A tyrosine stands near the edge of an exposed sheet lined with valine, isoleucine and leucine on the target, the nickel-binding C-terminal domain of an archaeal NikR transcription factor. A helical minibinder of 71 residues lies across these strands. Every structure and change in binding described here is a computer prediction, with nothing measured.

Target sequence: MPVVSISLTEKNLKTLDMLQRAYGLTGRSEAVRTCIRSAEAEVRERDALQGDIEGVLITIHQSDDTNGNRHEYQEIITTQVHSHLKNGKCLDVFLIRGPAKVFKMMLTELQGSEHMEYVNFIQS

Starting binder: GDDDDEELRMVILLAEILRFALRNGMPDDELRELAEEMREILEDDDDVEEILEKLRELKRRVRRRFEEKNQ

Backbone model:
């Protein structure tokens, strides 16, 4: 079993410890492995989207992050709720209707954004 | 909860309302009006609990729009 060294923020470590407790796990390594499996499942679900899709995409990001600009993805964005939260973050809720191929490109761009804190898609 | 819990409660309500409207075939012009009302609620200078209550009321109104009369 390979051993690697990684750097985590203080918030990352607190969240990891909370997840360890929530899942009833014995250590941080097991918690990391669980997080990796969960992330893999999310990517597989995203990649499995095909045809035309319809649903709600929710994002939370830092207020000066402009990634996910609807200009490139307007054909699938029926409408968008954009709000500045009192803690300084931006909340976006997108109504998505259209080709999964275009949506996967949008998701990949959003999930790669440095300041993205939350991304979730809920099919109708 | 903390501020993250309140954030998530708002997100869940917004998503539920919009998902319900989509599934029930709300016309695009009504969807845009609904989105603008949501934005106005979120942008008010109210505290979080007032915002949540306004979103709950909006949810009830949207559900009533598609409610069956025959019981």
């Amino acid at each position: 079993m390979p051993v690697v060294s990684i750097s985590l923020t203080e918030k990352n470590l607190k969240t990891l410890d909370m997840l360890q407790r929530a899942y009833g796990l014995t250590g941080r390594s097991e918690a990391v492995r669980t997080c990796i499996r969960s992330a893999e499942a999310e990517v597989r679900e995203r990649d499995a989207l095909q045809g035309d899709i319809e649903g709600v995409l929710i994002t939370i990001h830092q207020s000066d992050d402009t990634n996910g600009n609807r200009h490139e993805y307007q054909e699938i964005i029926t409408t968008q709720v954009h709000s500045h939260l009192k803690n300084g973050k931006c909340l976006d809720v997108f109504l998505i209707r259209g080709p999964a191929k275009v949506f996967k490109m949008m998701l990949t761009e959003l999930q790669g954004s440095e300041h993205m804190e939350y991304v979730n898609f809920i099919q109708s | 909860g903390d501020d993250d819990d309140e954030e998530l409660r708002m997100v869940i309500l917004l998503a539920e309302i919009l998902r319900f409207a989509l599934r029930n075939g709300m016309p695009d012009d009504e969807l845009r009006e609904l989105a603008e009302e949501m934005r106005e609620i979120l942008e008010d200078d109210d505290d979080v609990e007032e915002i949540l209550e306004k979103l709950r009321e909006l949810k009830r109104r949207v559900r009533r729009r598609f409610e069956e009369k025959n019981q």

The binder's first helix covers the target's V56, I58, I60 and Y118, while its second runs along T79 to S83. Below, positions under 50 belong to the binder and higher ones to the target, unless stated otherwise. Each variant is compared with the parent sequence, the best design up to that point.

The first variant combines L22->H, A35->K and D47->E. L22 rests on the target's E54, G55 and L95, A35 meets T79, and D47 grazes K86. Binding is predicted to weaken sharply, and no reliable pose emerges. Polar side chains at 22 and 35 may be costly to bury against the sheet.

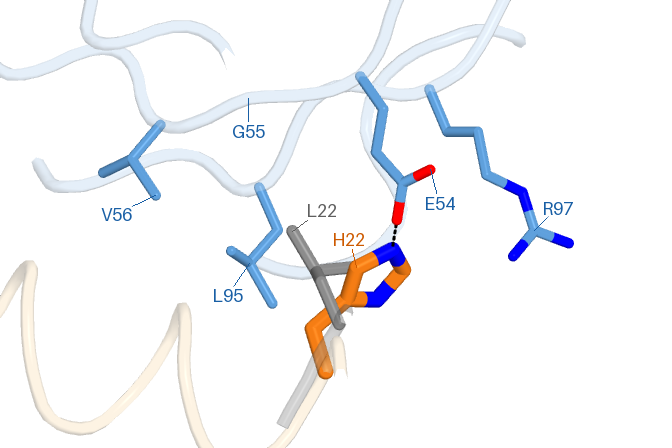
L22->H near the target's E54, G55 and L95, with the old side chain gray, the new one orange and target residues blue. Only one of the repeated predictions is pictured each time, with dashes for its possible hydrogen bonds; some don't hold up in repeat predictions, and the text doesn't count them.

E7->G comes with L31->V and E43->K. E7 lies on I60 and L85, hydrogen-bonds to N87 and pairs with K89; L31 contacts L95, and E43 skims H82 to H84. The set is predicted to weaken binding. G7 and V31 barely reach the target and K43 has no lasting contact, so lost packing is a plausible cause.

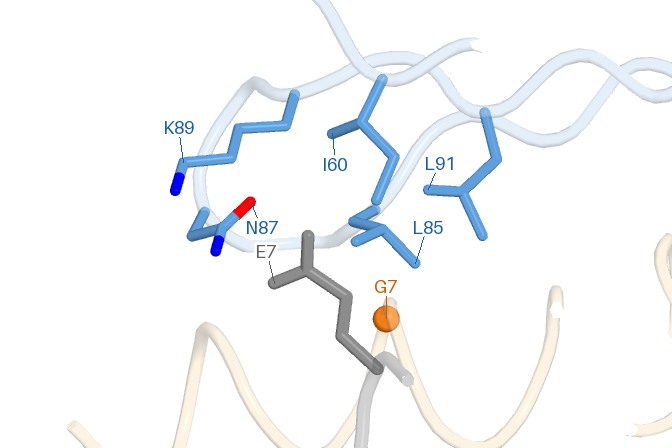
E7->G beside the target's I60, L85, N87 and K89.

Next are V11->F, L14->E, R23->H and D28->L. V11 sits against I58 and Y118, L14 against V93 and R23 against S124, while D28 forms a salt bridge with R97. Predicted binding falls steeply, leaving no trustworthy pose. A carboxylate at 14, facing hydrophobic strands, is one suspect among the four.

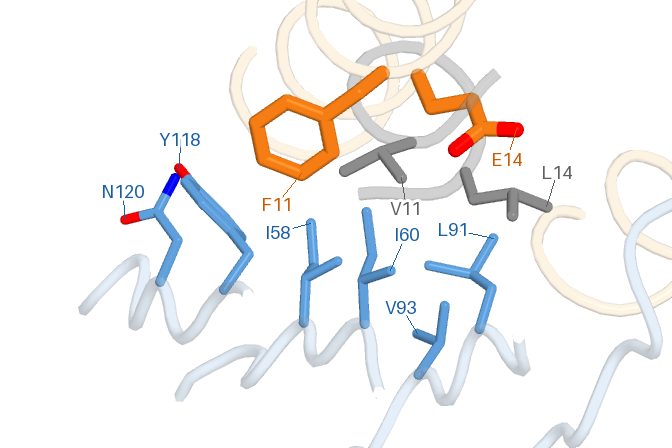
V11->F and L14->E near the target's I58, V93 and Y118.

A35->M, M38->L and R39->Q alter the second helix, where A35 meets T79, M38 has no steady partner, and R39 brushes V81 and H82. Together they are predicted to strengthen binding, and all three enter the parent sequence. M35 spreads over T79, Q80, V81 and V93, and L38 grazes V81. Q39 lies on V81 and hydrogen-bonds to the H82 backbone. Methionine probably fills space that alanine leaves empty, although L14 and L18 lose contact with V93.

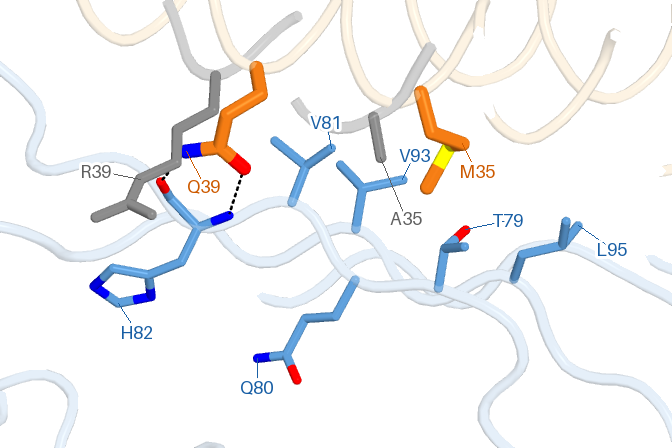
A35->M and R39->Q with the target's T79 to H82 and V93.

D4->Q and E7->M replace two acids that pair with K89, and M10->W enlarges a residue resting on L85. Predicted binding hardly moves, so the parent sequence stays. Both salt bridges go, while M7 keeps I60 and W10 keeps L85. These ion pairs may be worth little, as is common near solvent.

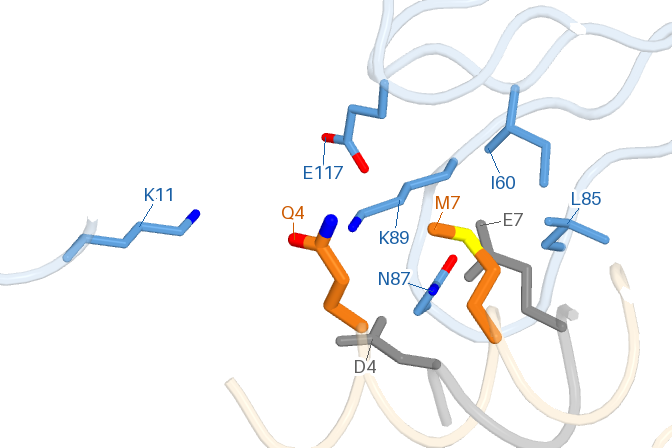
E7->M and D4->Q near the target's I60, N87 and K89.

In R32->L, L38->V and L42->K, the old R32 has no regular partner, L38 grazes V81, and L42 contacts S83 and L91, with a backbone hydrogen bond to S83. The variant is predicted to weaken binding greatly. L32 gains T79, but V38 loses touch and K42 shifts to L85. Losing leucine's fit against S83 and L91 likely contributes.

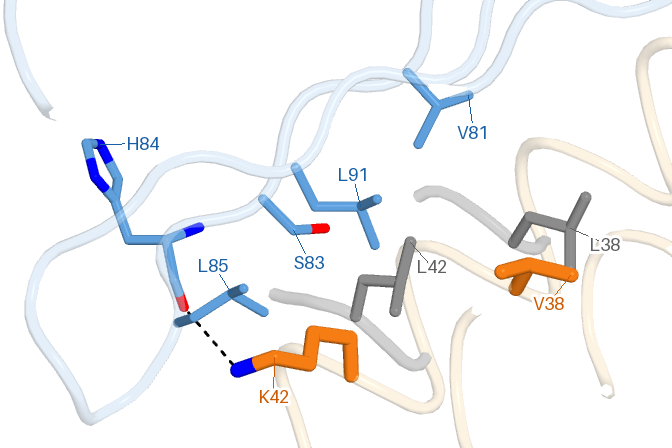
L42->K and L38->V with the target's V81, S83, L85 and L91.

E7->R, L22->F and M35->G change the partner of K89, the leucine over E54, G55, L95 and S124, and the methionine spanning T79 to V93. Weaker binding is predicted. F22 extends to I96 and R97, but R7 puts a positive charge near K89 and G35 only brushes V81. Repulsion and an emptied space could both matter.

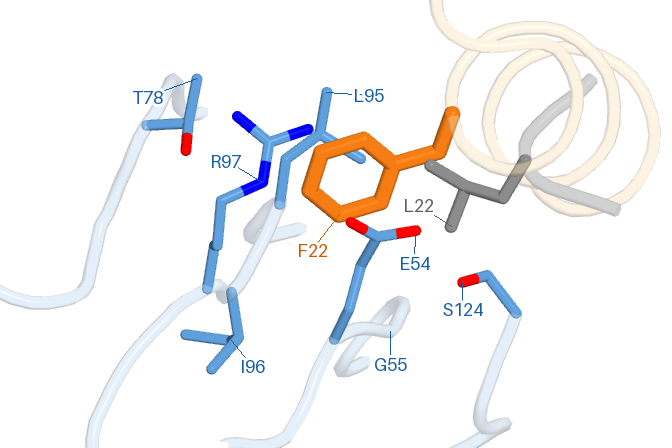
L22->F beside the target's E54, G55, L95, I96 and R97.

The first helix then takes E7->I, V11->L and L18->W, at residues touching the I60 and K89 region, I58 and Y118, and V56, respectively. The prediction is essentially unchanged. I7 meets L85, L11 meets I60 and Y118, and W18 stays on V56. Extra hydrophobic bulk seems to be accommodated without a net gain.

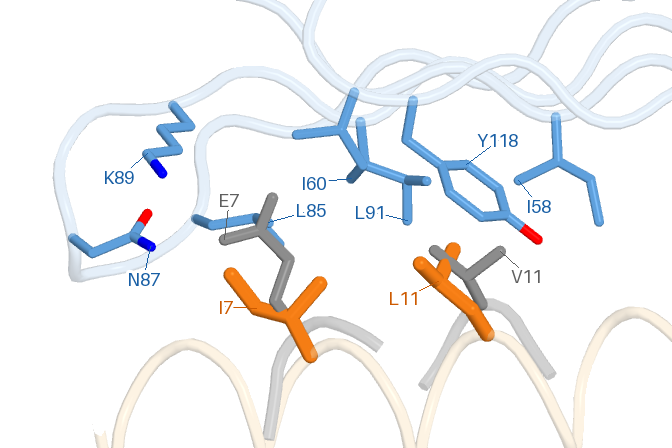
E7->I and V11->L among the target's I58, I60, L85 and Y118.

L22->Q, L42->P and D47->T replace the leucine over G55 and L95, the leucine on S83 and L91, and an aspartate grazing K86. They are predicted to weaken binding severely, and the binder finds no convincing pose. Glutamine makes a packing position polar, and proline may distort the second helix.

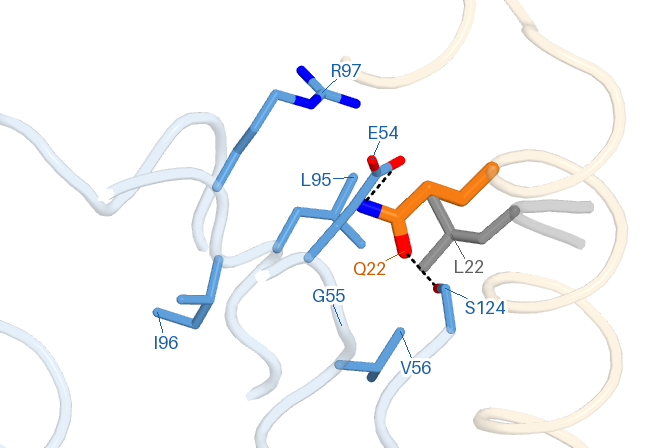
L22->Q near the target's E54, G55, L95 and S124.

L8->F and I12->Q affect residues without steady target contacts, and the accompanying E43->D shortens one that skims H82. This variant is predicted to strengthen binding and becomes the parent sequence. F8 and Q12 still have no regular partners, and D43 only brushes H82 and S83. The contacts do not explain the gain.

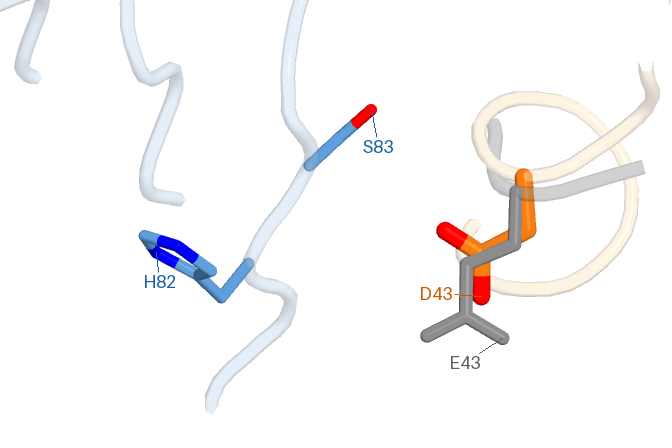
E43->D beside the target's H82 and S83.

D28->E lengthens the partner of R97, while R32->Q and V48->D change residues with no lasting contact. Predicted binding holds level, and none is kept. E28 preserves the salt bridge, Q32 grazes T78 and T79, and D48 pairs with K86. The loosening of the binder's V11 and A15 from the sheet may offset that new pair.

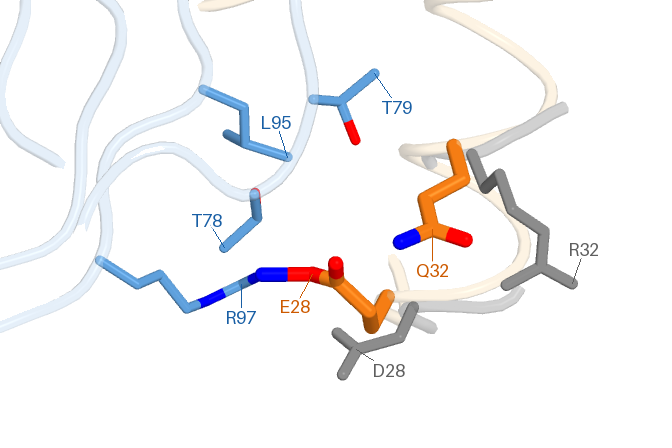
D28->E and R32->Q with the target's T78, T79 and R97.

E7->A, R19->K, R23->P and L42->M come together. E7 engages I60, N87 and K89, R19 lies on I122, R23 grazes S124, and L42 holds S83 and L91. The combination is predicted to weaken binding. A7 keeps only faint contacts, K19 retains I122, P23 loses touch, and M42 keeps S83 but gives up L91. That last loss, or proline straining the first helix, may be responsible.

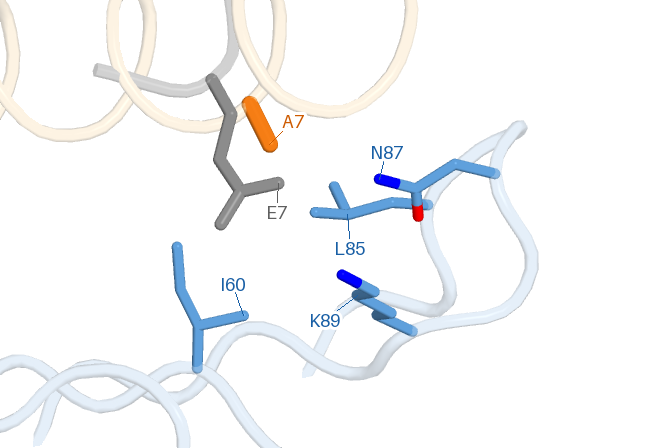
E7->A near the target's I60, L85, N87 and K89.

E7->A returns with L31->D and M35->F; L31 rests on L95, and M35 covers T79, V81, V93 and L95. No appreciable change in binding is predicted. A7 barely reaches N87, D31 keeps L95 and pairs with R97, and F35 adds Q80 and F94. Position 35 appears to have room for a ring, though gains there could mask a loss at 7.

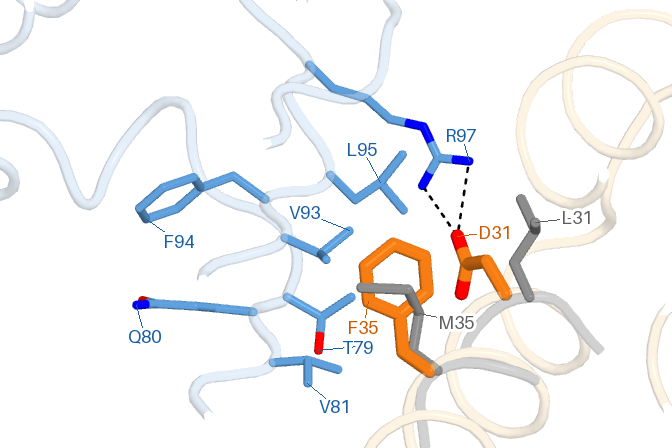
M35->F and L31->D with the target's T79, V81, V93, L95 and R97.

A15->T, D28->L, D47->S and V48->D alter the alanine on I122, the acid paired with R97, an aspartate grazing K86 and a valine with no steady partner. They are predicted to strengthen binding, and the parent sequence takes all four. T15 stays on I122, which L22 now also reaches, and S47 still grazes K86. L28 lies against R97, and D48 forms a salt bridge with K86. Added packing and the new ion pair may both help, but D28->L and V48->D each appeared earlier in sets that brought no gain.

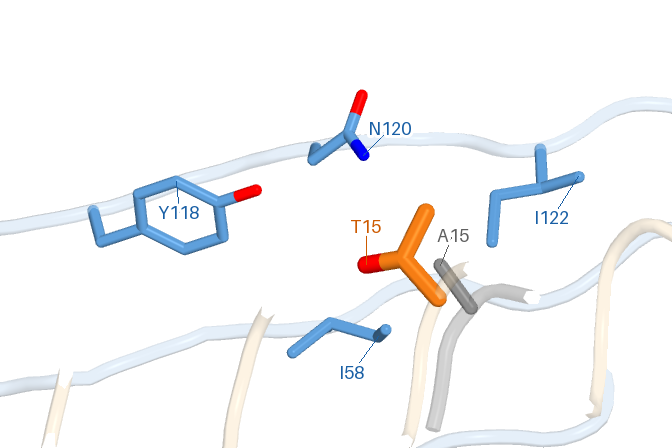
A15->T among the target's I58, Y118, N120 and I122.

L22->I, L28->I and Q39->D follow. L22 now covers G55, V56, I122 and S124, L28 meets R97, and Q39 holds V81 and the H82 backbone. Binding is predicted to weaken. I22 loses G55, I28 moves to L95, and D39 keeps V81 without the hydrogen bond. Branching near the backbone may fit less well, and aspartate cannot donate a hydrogen bond as glutamine can.

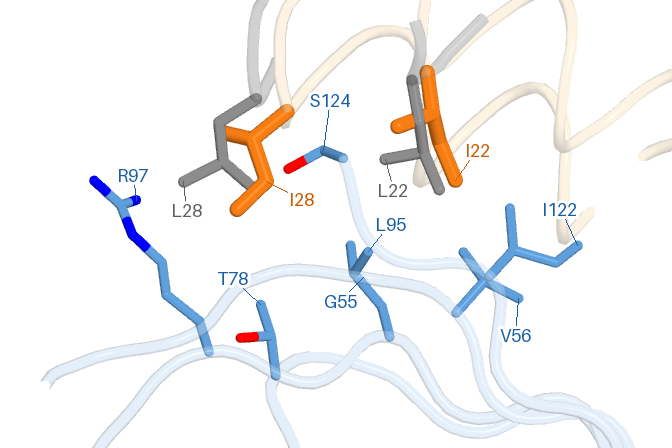
L22->I and L28->I near the target's G55, V56, L95, R97 and I122.

V11->F, R23->S and Q39->S replace the valine on I60 and Y118, an arginine now free of the target, and the glutamine bonded to H82. The result is a predicted weakening. F11 adds I58 and N120, S23 stays free, and S39 bonds to S83 instead. The binder's M10 leaves L85 and its L22 leaves G55, suggesting that the ring may nudge the first helix out of place.

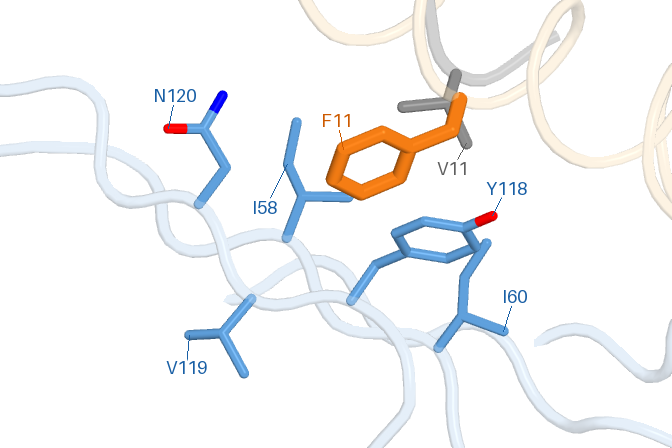
V11->F against the target's I58, I60, Y118 and N120.

G1->S, E7->I and T15->A change the free terminus, the glutamate engaging I60, N87 and K89, and the threonine on I122. Predicted binding stays about the same. S1 remains free, I7 lies on L85 and N87, and A15 only skims I58, N120 and I122. Neither the glutamate nor the threonine appears essential.

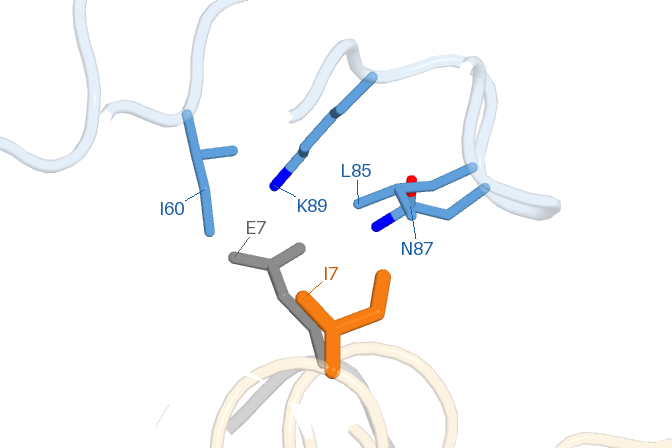
E7->I beside the target's I60, L85, N87 and K89.

D4->E, R19->W, L22->I and M35->Q replace an acid grazing K89, the arginine on I122, the leucine over G55 and V56, and the methionine on V81 and V93. These substitutions are predicted to weaken binding drastically, with no dependable pose. A polar amide in methionine's hydrophobic niche is a likely contributor, though the changes at 19 and 22 may add to it.

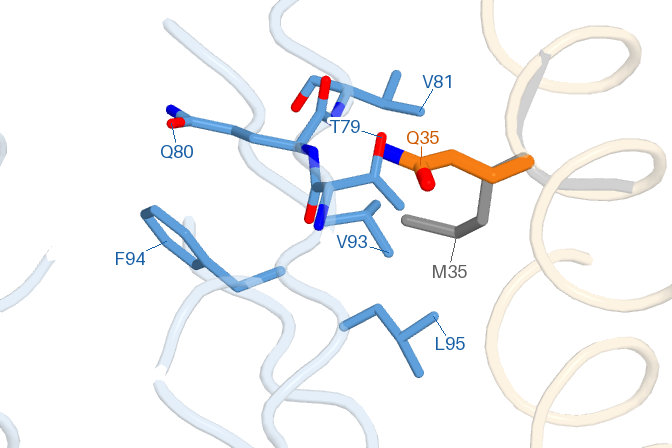
M35->Q, laid onto the earlier design's pose, near the target's T79, V81, V93 and L95.

The best design carries L8->F, I12->Q, A15->T, D28->L, A35->M, M38->L, R39->Q, E43->D, D47->S and V48->D. It is predicted to bind far more strongly than the starting binder, with a confidently modelled interface.

Final binder: GDDDDEEFRMVQLLTEILRFALRNGMPLDELRELMEELQEILDDDDSDEEILEKLRELKRRVRRRFEEKNQ

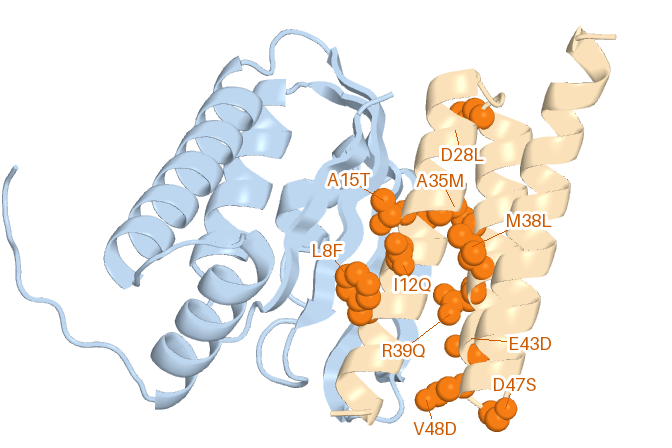
The final complex, with the target pale blue, the binder pale orange and side chains that differ from the start as orange spheres.

The predictions favor hydrophobic coverage of this sheet, although no substitution was tested alone. Binder position 35 does best with a large nonpolar side chain, methionine or phenylalanine, over the target's T79, V81, V93 and L95. Leucine is preferred at 22, over G55, V56 and I122, and at 42, against S83 and L91; every variant replacing either has weaker predicted binding. Glutamine suits 39, where it reaches the H82 backbone. Valine or leucine at 11, with hydrophobic residues at 14 and 18, completes the cover.

The rim is more permissive. Position 7 tolerates glutamate or a nonpolar replacement, leucine can lie against the target's R97, and aspartate at 48 can pair with K86. The predictions argue against polar or charged side chains at 14, 22, 35 and 42, glycine at 7 or 35, phenylalanine at 11, a positive charge beside K89, and proline in the contacting helices.